Interviewer: What surface does the binder cover?

Designer: A patch of loops, helices and strands on a GreA/GreB transcription elongation factor C-terminal domain-containing protein from an unclassified Bacteriovorax. All structures and binding effects here are computed, and only experiments could confirm them.

Interviewer: The target sequence is: MDKSLIIDKIVQGIDTEVTMAGDEATKGALLSEKDMYEEISLDDKSGKVQIGSVVRLNYNGKINTYFLAPSGMGNIMKVGNEAVVVISVFSTLGDAILQSEKGDEVVIDMRGQERKYLVEEII

The starting nanobody is: EVQLVESGGGLVQPGGSLRLSCAASDYTPSINPMGWYRQAPGKGREFVAAISSLGLTRYADSVKGRFTISRDNSKNTVYLQMNSLRAEDTAVYYCAAYGLLGGVADYWGQGTQVTVSS

Folding the sequences together gives this model.
Amino acid sequence: MDKSLIIDKIVQGIDTEVTMAGDEATKGALLSEKDMYEEISLDDKSGKVQIGSVVRLNYNGKINTYFLAPSGMGNIMKVGNEAVVVISVFSTLGDAILQSEKGDEVVIDMRGQERKYLVEEII
Amino acid sequence: EVQLVESGGGLVQPGGSLRLSCAASDYTPSINPMGWYRQAPGKGREFVAAISSLGLTRYADSVKGRFTISRDNSKNTVYLQMNSLRAEDTAVYYCAAYGLLGGVADYWGQGTQVTVSS
Repeated sequence: MDKSLIIDKIVQGIDTEVTMAGDEATKGALLSEKDMYEEISLDDKSGKVQIGSVVRLNYNGKINTYFLAPSGMGNIMKVGNEAVVVISVFSTLGDAILQSEKGDEVVIDMRGQERKYLVEEII
Repeated sequence: EVQLVESGGGLVQPGGSLRLSCAASDYTPSINPMGWYRQAPGKGREFVAAISSLGLTRYADSVKGRFTISRDNSKNTVYLQMNSLRAEDTAVYYCAAYGLLGGVADYWGQGTQVTVSS
């Protein structure tokens, strides 16, 4: 999984939206978002989930791949033959996995319903 | 059901300060992310600030250095301290809770009006 490719694709999408923006406030917000992606460090060696991590989570036996981003709306992008869900560090799931390590069980309580995710891999 | 109640809005002169509060139920800010958004007349809602459960904060560029998001875990309350207010800050301010995957915040309060005028 090439993390720089994920960031490049997101930045290209933002650049396209900047060219299509109808007002300066929208353009300014998009450029601010772009800066957040360009500031992501790709050489973190902590072994912990950080902004910029690609994380494989197991939920009820199904493994999905997530990219932890400074923004994001749960949109799915295709990287090679793999679907990657882009989630915000400010999402409930993204917030819960931040700083977790491989093998950790992350428990989220959503309106009284527990969801348990196993951190299978951090890339 | 997540319920969010904003308070602390009002009329203030340019250069003044206000502190907004957001009381949350069925959504614990100390272990969940929260955000503030605003909507001026005739415009869409725009991001203002967010705070993560670990204390990570993010601000819109237009408010950096003037606004501070914080929380009080003992009261399940998130705050927005707004200093050096300008006429362009006039808007309805909304407290928001984020969904599972992020994106558009899924739960909103009813809003509190902030008016900055001489």

Numbering runs sequentially along each chain. In the binder's CDR3, Gly102 grazes target Gly72, Met73 and Ser91. Is G102H expected to increase affinity?

Designer: No real change is expected, so the starting design remains the baseline. Histidine rests against Met73, but binder Tyr98 and Gly99 lose hydrogen bonds to target Thr92, perhaps offsetting gains nearby.

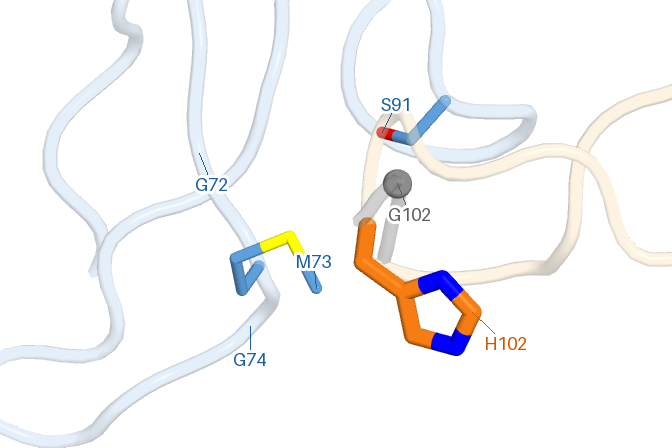
G102H near target Gly72, Met73, Gly74 and Ser91, with the old side chain gray, the new one orange and target residues blue. Each close-up shows one of several predicted models, with close polar atoms joined by dashes; the text goes by what most predictions agree on, which may be fewer bonds.

Interviewer: Consider S53I in CDR2, where serine hydrogen-bonds to target Asp95 through both backbone and side chain. Does it raise, lower or preserve predicted binding?

Designer: It lowers it sharply, leaving no reliable pose. Isoleucine has no hydroxyl to offer the carboxylate, which probably matters.

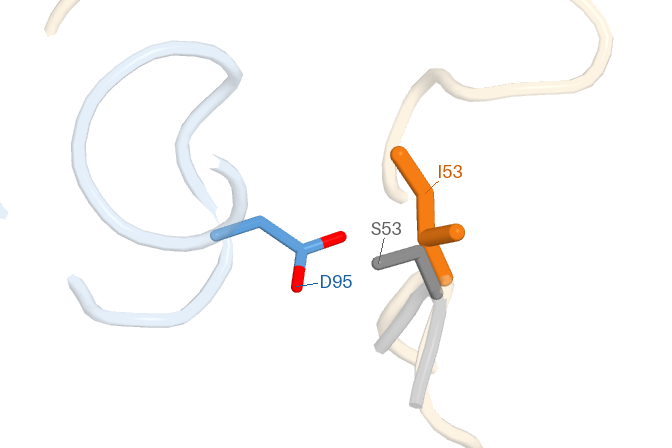
S53I beside target Asp95.

Interviewer: Asn32 in CDR1 lightly touches target Thr92 and Asp95. Claim: N32D binds better than the baseline. Agree or disagree?

Designer: Disagree; it is predicted to bind far worse and cannot be placed confidently. The new negative charge may repel Asp95.

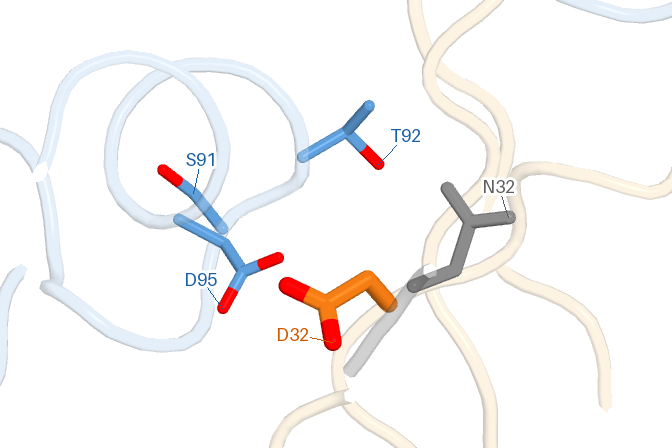
N32D overlaid on the baseline's pose, near target Ser91, Thr92 and Asp95.

Interviewer: The binder's Pro33 lies against target Phe90, Ser91 and Asp95. Does P33L weaken binding?

Designer: Yes, greatly in the prediction, and the docking becomes uncertain. Leucine may be too bulky, and it gives up proline's backbone restraint.

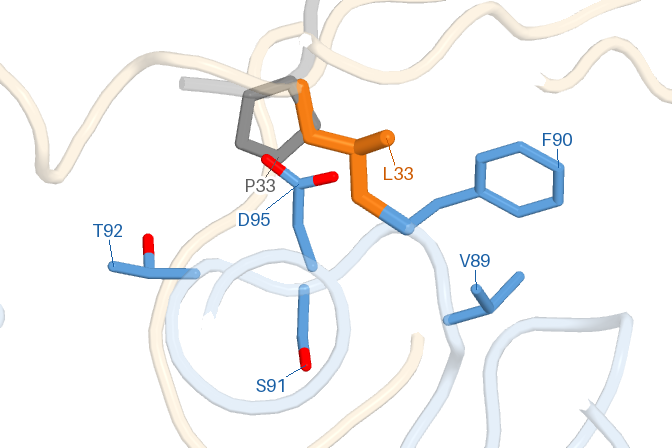
P33L with target Val89, Phe90, Ser91, Thr92 and Asp95.

Interviewer: Does P33Y, replacing that same proline against Phe90, bind more tightly than the baseline?

Designer: No; predicted binding is much weaker, again without a trustworthy pose. Both mutants suggest a snug site suited to a compact, rigid residue.

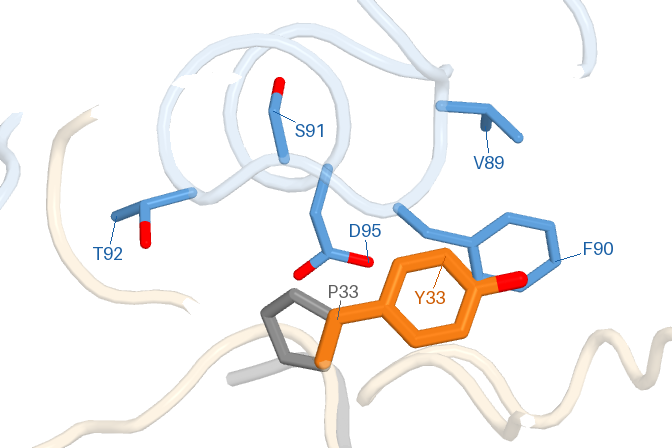
P33Y overlaid on the baseline's pose, with target residues Val89 to Thr92 and Asp95.

Interviewer: Back to binder Gly102, skimming the target around Met73. Is G102E expected to increase affinity?

Designer: No; it should stay about level, and the baseline stands. Glutamate reaches Met73, while binder Leu101 and Gly103 lose contact with target Gly74 and Gly72, respectively. That looks like an even trade.

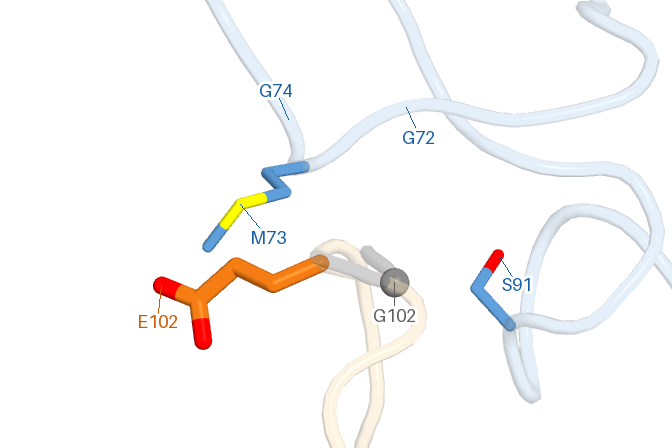
G102E near target Gly72, Met73, Gly74 and Ser91.

Interviewer: Consider G99E in CDR3, where glycine's backbone hydrogen-bonds to target Thr92. What happens to binding?

Designer: It is predicted to fall steeply, with no dependable pose. Such a close backbone approach may leave no room for a side chain.

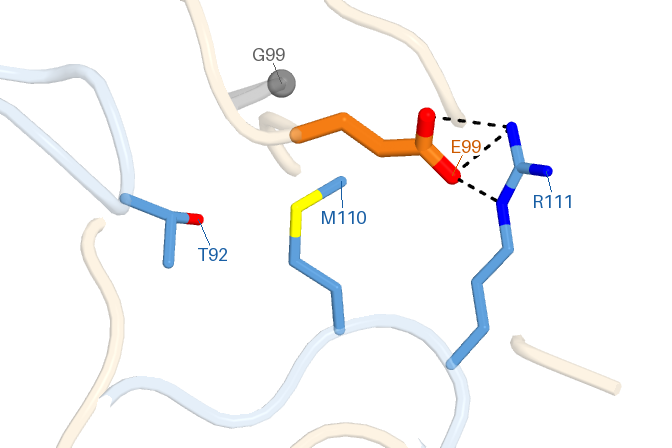
G99E near target Thr92, Met110 and Arg111.

Interviewer: Ala50 in CDR2 touches target Phe90. Claim: A50S is the better binder. Agree?

Designer: Disagree; the model makes it far worse and finds no convincing placement. A hydroxyl buried beside that ring might lack a hydrogen-bond partner.

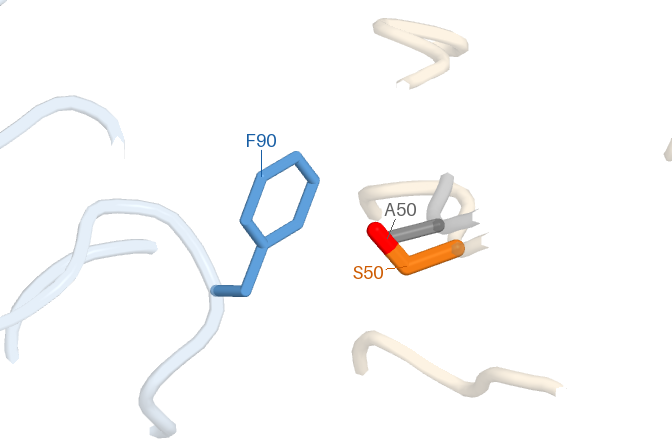
A50S beside target Phe90.

Interviewer: Tyr98 in CDR3 leans on target Phe90, and its backbone hydrogen-bonds to Thr92. Does Y98F weaken binding?

Designer: No, it strengthens predicted binding, and this mutant becomes the baseline. Phenylalanine keeps both interactions, so the contacts don't explain the gain. Possibly the hydroxyl was costly to bury.

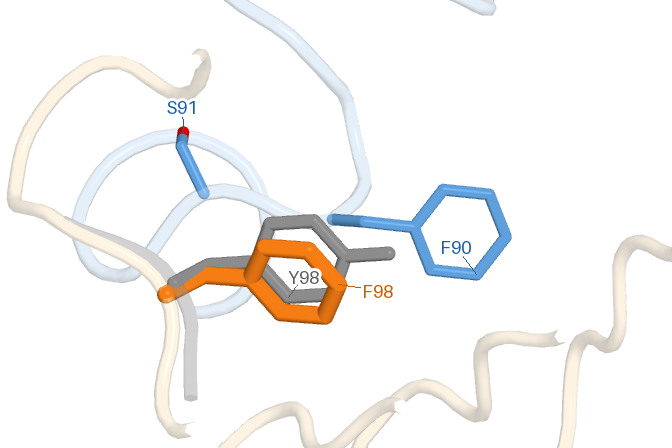
Y98F with target Phe90 and Ser91.

Interviewer: Ser52 in CDR2 also meets target Phe90. Does S52T bind more tightly than the new baseline?

Designer: Yes, tighter binding is predicted, and the swap carries forward. Threonine stays against Phe90, while binder Leu100 trades packing against target Leu93 for a backbone hydrogen bond with Thr92. The extra methyl may improve the fit.

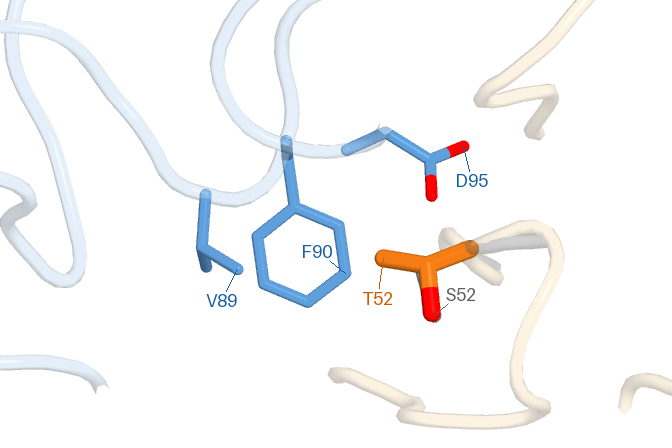
S52T with target Val89, Phe90 and Asp95.

Interviewer: The baseline now carries Y98F+S52T. Is A50L, replacing the alanine against target Phe90, expected to increase affinity?

Designer: No; a large decrease is expected. Leucine still touches Phe90, but binder Leu100 reverses that trade. Taken with the serine mutant, this suggests the position needs something both small and nonpolar.

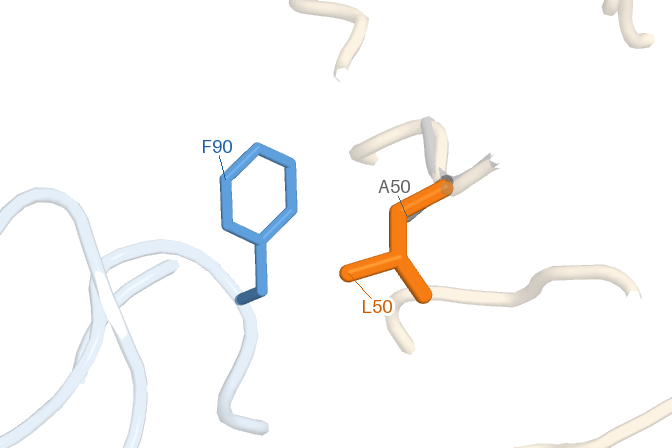
A50L beside target Phe90.

Interviewer: Consider Y107E in CDR3, where tyrosine now only brushes target Arg111. Does it raise, lower or preserve binding?

Designer: It preserves predicted binding, and tyrosine stays. Glutamate forms a salt bridge with Arg111, but competition from water may cancel the benefit.

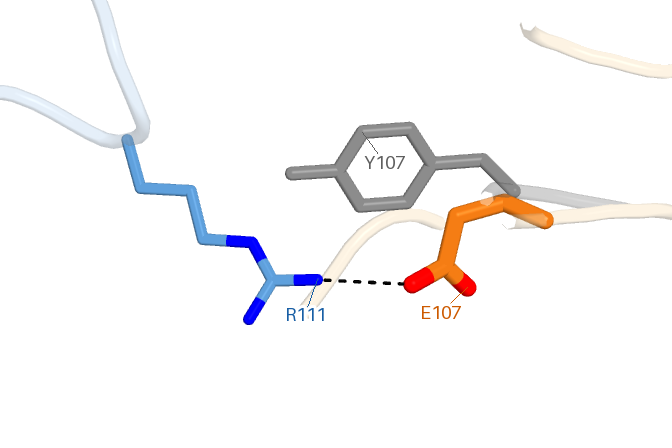
Y107E beside target Arg111.

Interviewer: Leu56 in CDR2 covers target Val89 and Phe90. Claim: L56P beats the baseline. Agree or disagree?

Designer: Disagree; it is predicted to bind far worse, with no credible pose. Proline probably shortens the hydrophobic reach and may distort the loop.

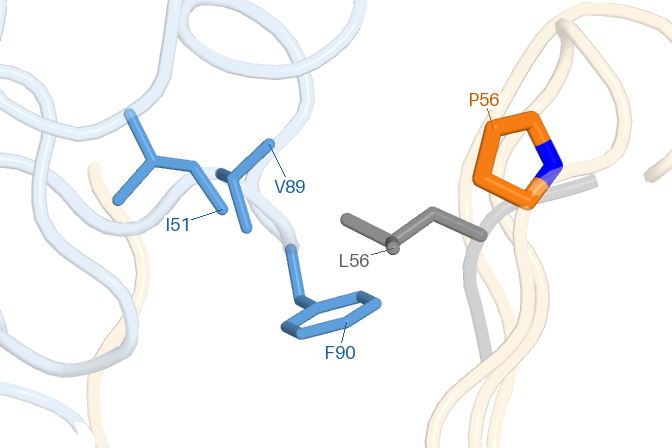
L56P near target Ile51, Val89 and Phe90.

Interviewer: In this baseline, binder Gly102 grazes target Ser88 and Phe90 as well as Gly72, Met73 and Ser91. Does G102E weaken binding here?

Designer: Yes, the prediction is weaker, so glycine stays. Glutamate hydrogen-bonds to Ser88 and the Gly72 backbone and touches Phe90, but binder Leu56 loses its hold on Val89 and Phe90. The swap was neutral earlier, so its cost seems to depend on how the surrounding loops sit.

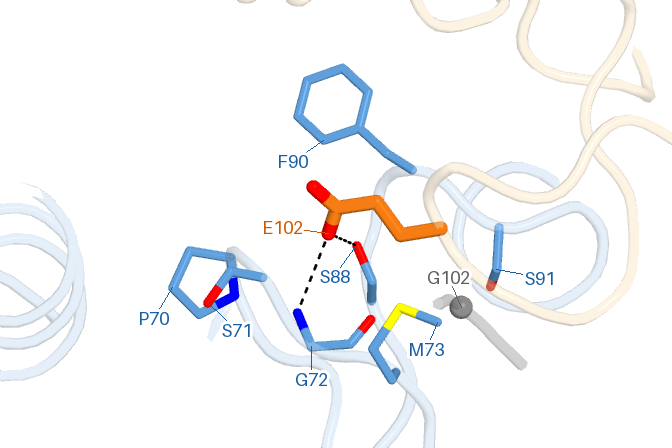
G102E with target residues Pro70 to Met73, Ser88, Phe90 and Ser91.

Interviewer: Leu101 in CDR3 contacts target Gly74 and Ile87 and shares a backbone hydrogen bond with Ser88. Does L101F bind more tightly than the baseline?

Designer: Yes, it is modelled to, and it is kept. Phenylalanine retains those interactions and also reaches target Tyr66 and Leu93, although binder Leu100 loses its backbone bond with Thr92. The larger ring likely fills this hydrophobic pocket better.

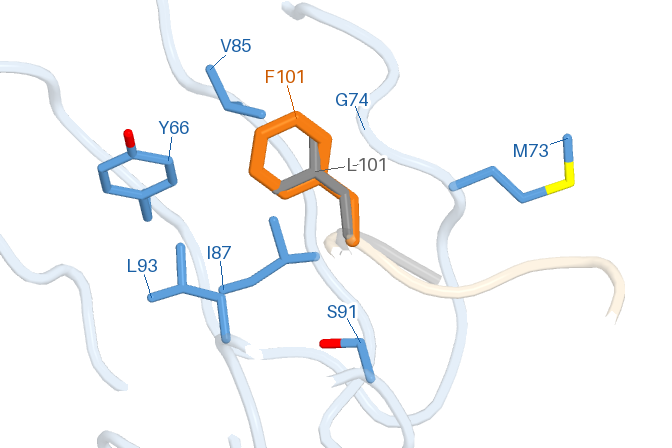
L101F among target Tyr66, Met73, Gly74, Val85, Ile87, Ser91 and Leu93.

Interviewer: Which design comes out best overall?

Designer: S52T+Y98F+L101F, with a confidently modelled interface and predicted binding far better than the start. Its sequence is: EVQLVESGGGLVQPGGSLRLSCAASDYTPSINPMGWYRQAPGKGREFVAAITSLGLTRYADSVKGRFTISRDNSKNTVYLQMNSLRAEDTAVYYCAAFGLFGGVADYWGQGTQVTVSS

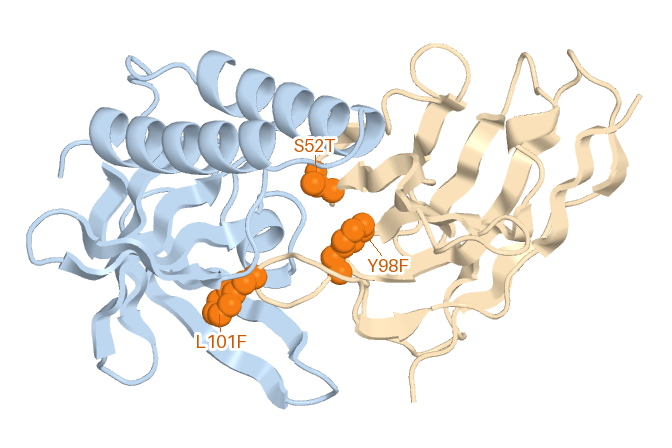
The final complex, with the target pale blue, the binder pale orange and the changed side chains as orange spheres.

Interviewer: What does this target want from a binder?

Designer: The predictions favor a close, largely nonpolar fit around target Phe90: compact Pro33 and Ala50, threonine at 52, leucine at 56 and phenylalanine at 98. They also favor binder Ser53 bonding to target Asp95, glycine at 99 against target Thr92, and an aromatic ring at 101 reaching target Tyr66, Ile87 and Leu93.

They argue against bulk at binder positions 33, 50 and 99, a hydroxyl at 50, isoleucine at 53, proline at 56 and negative charge at 32. New contacts from 102 or a salt bridge from 107 bring no predicted gain.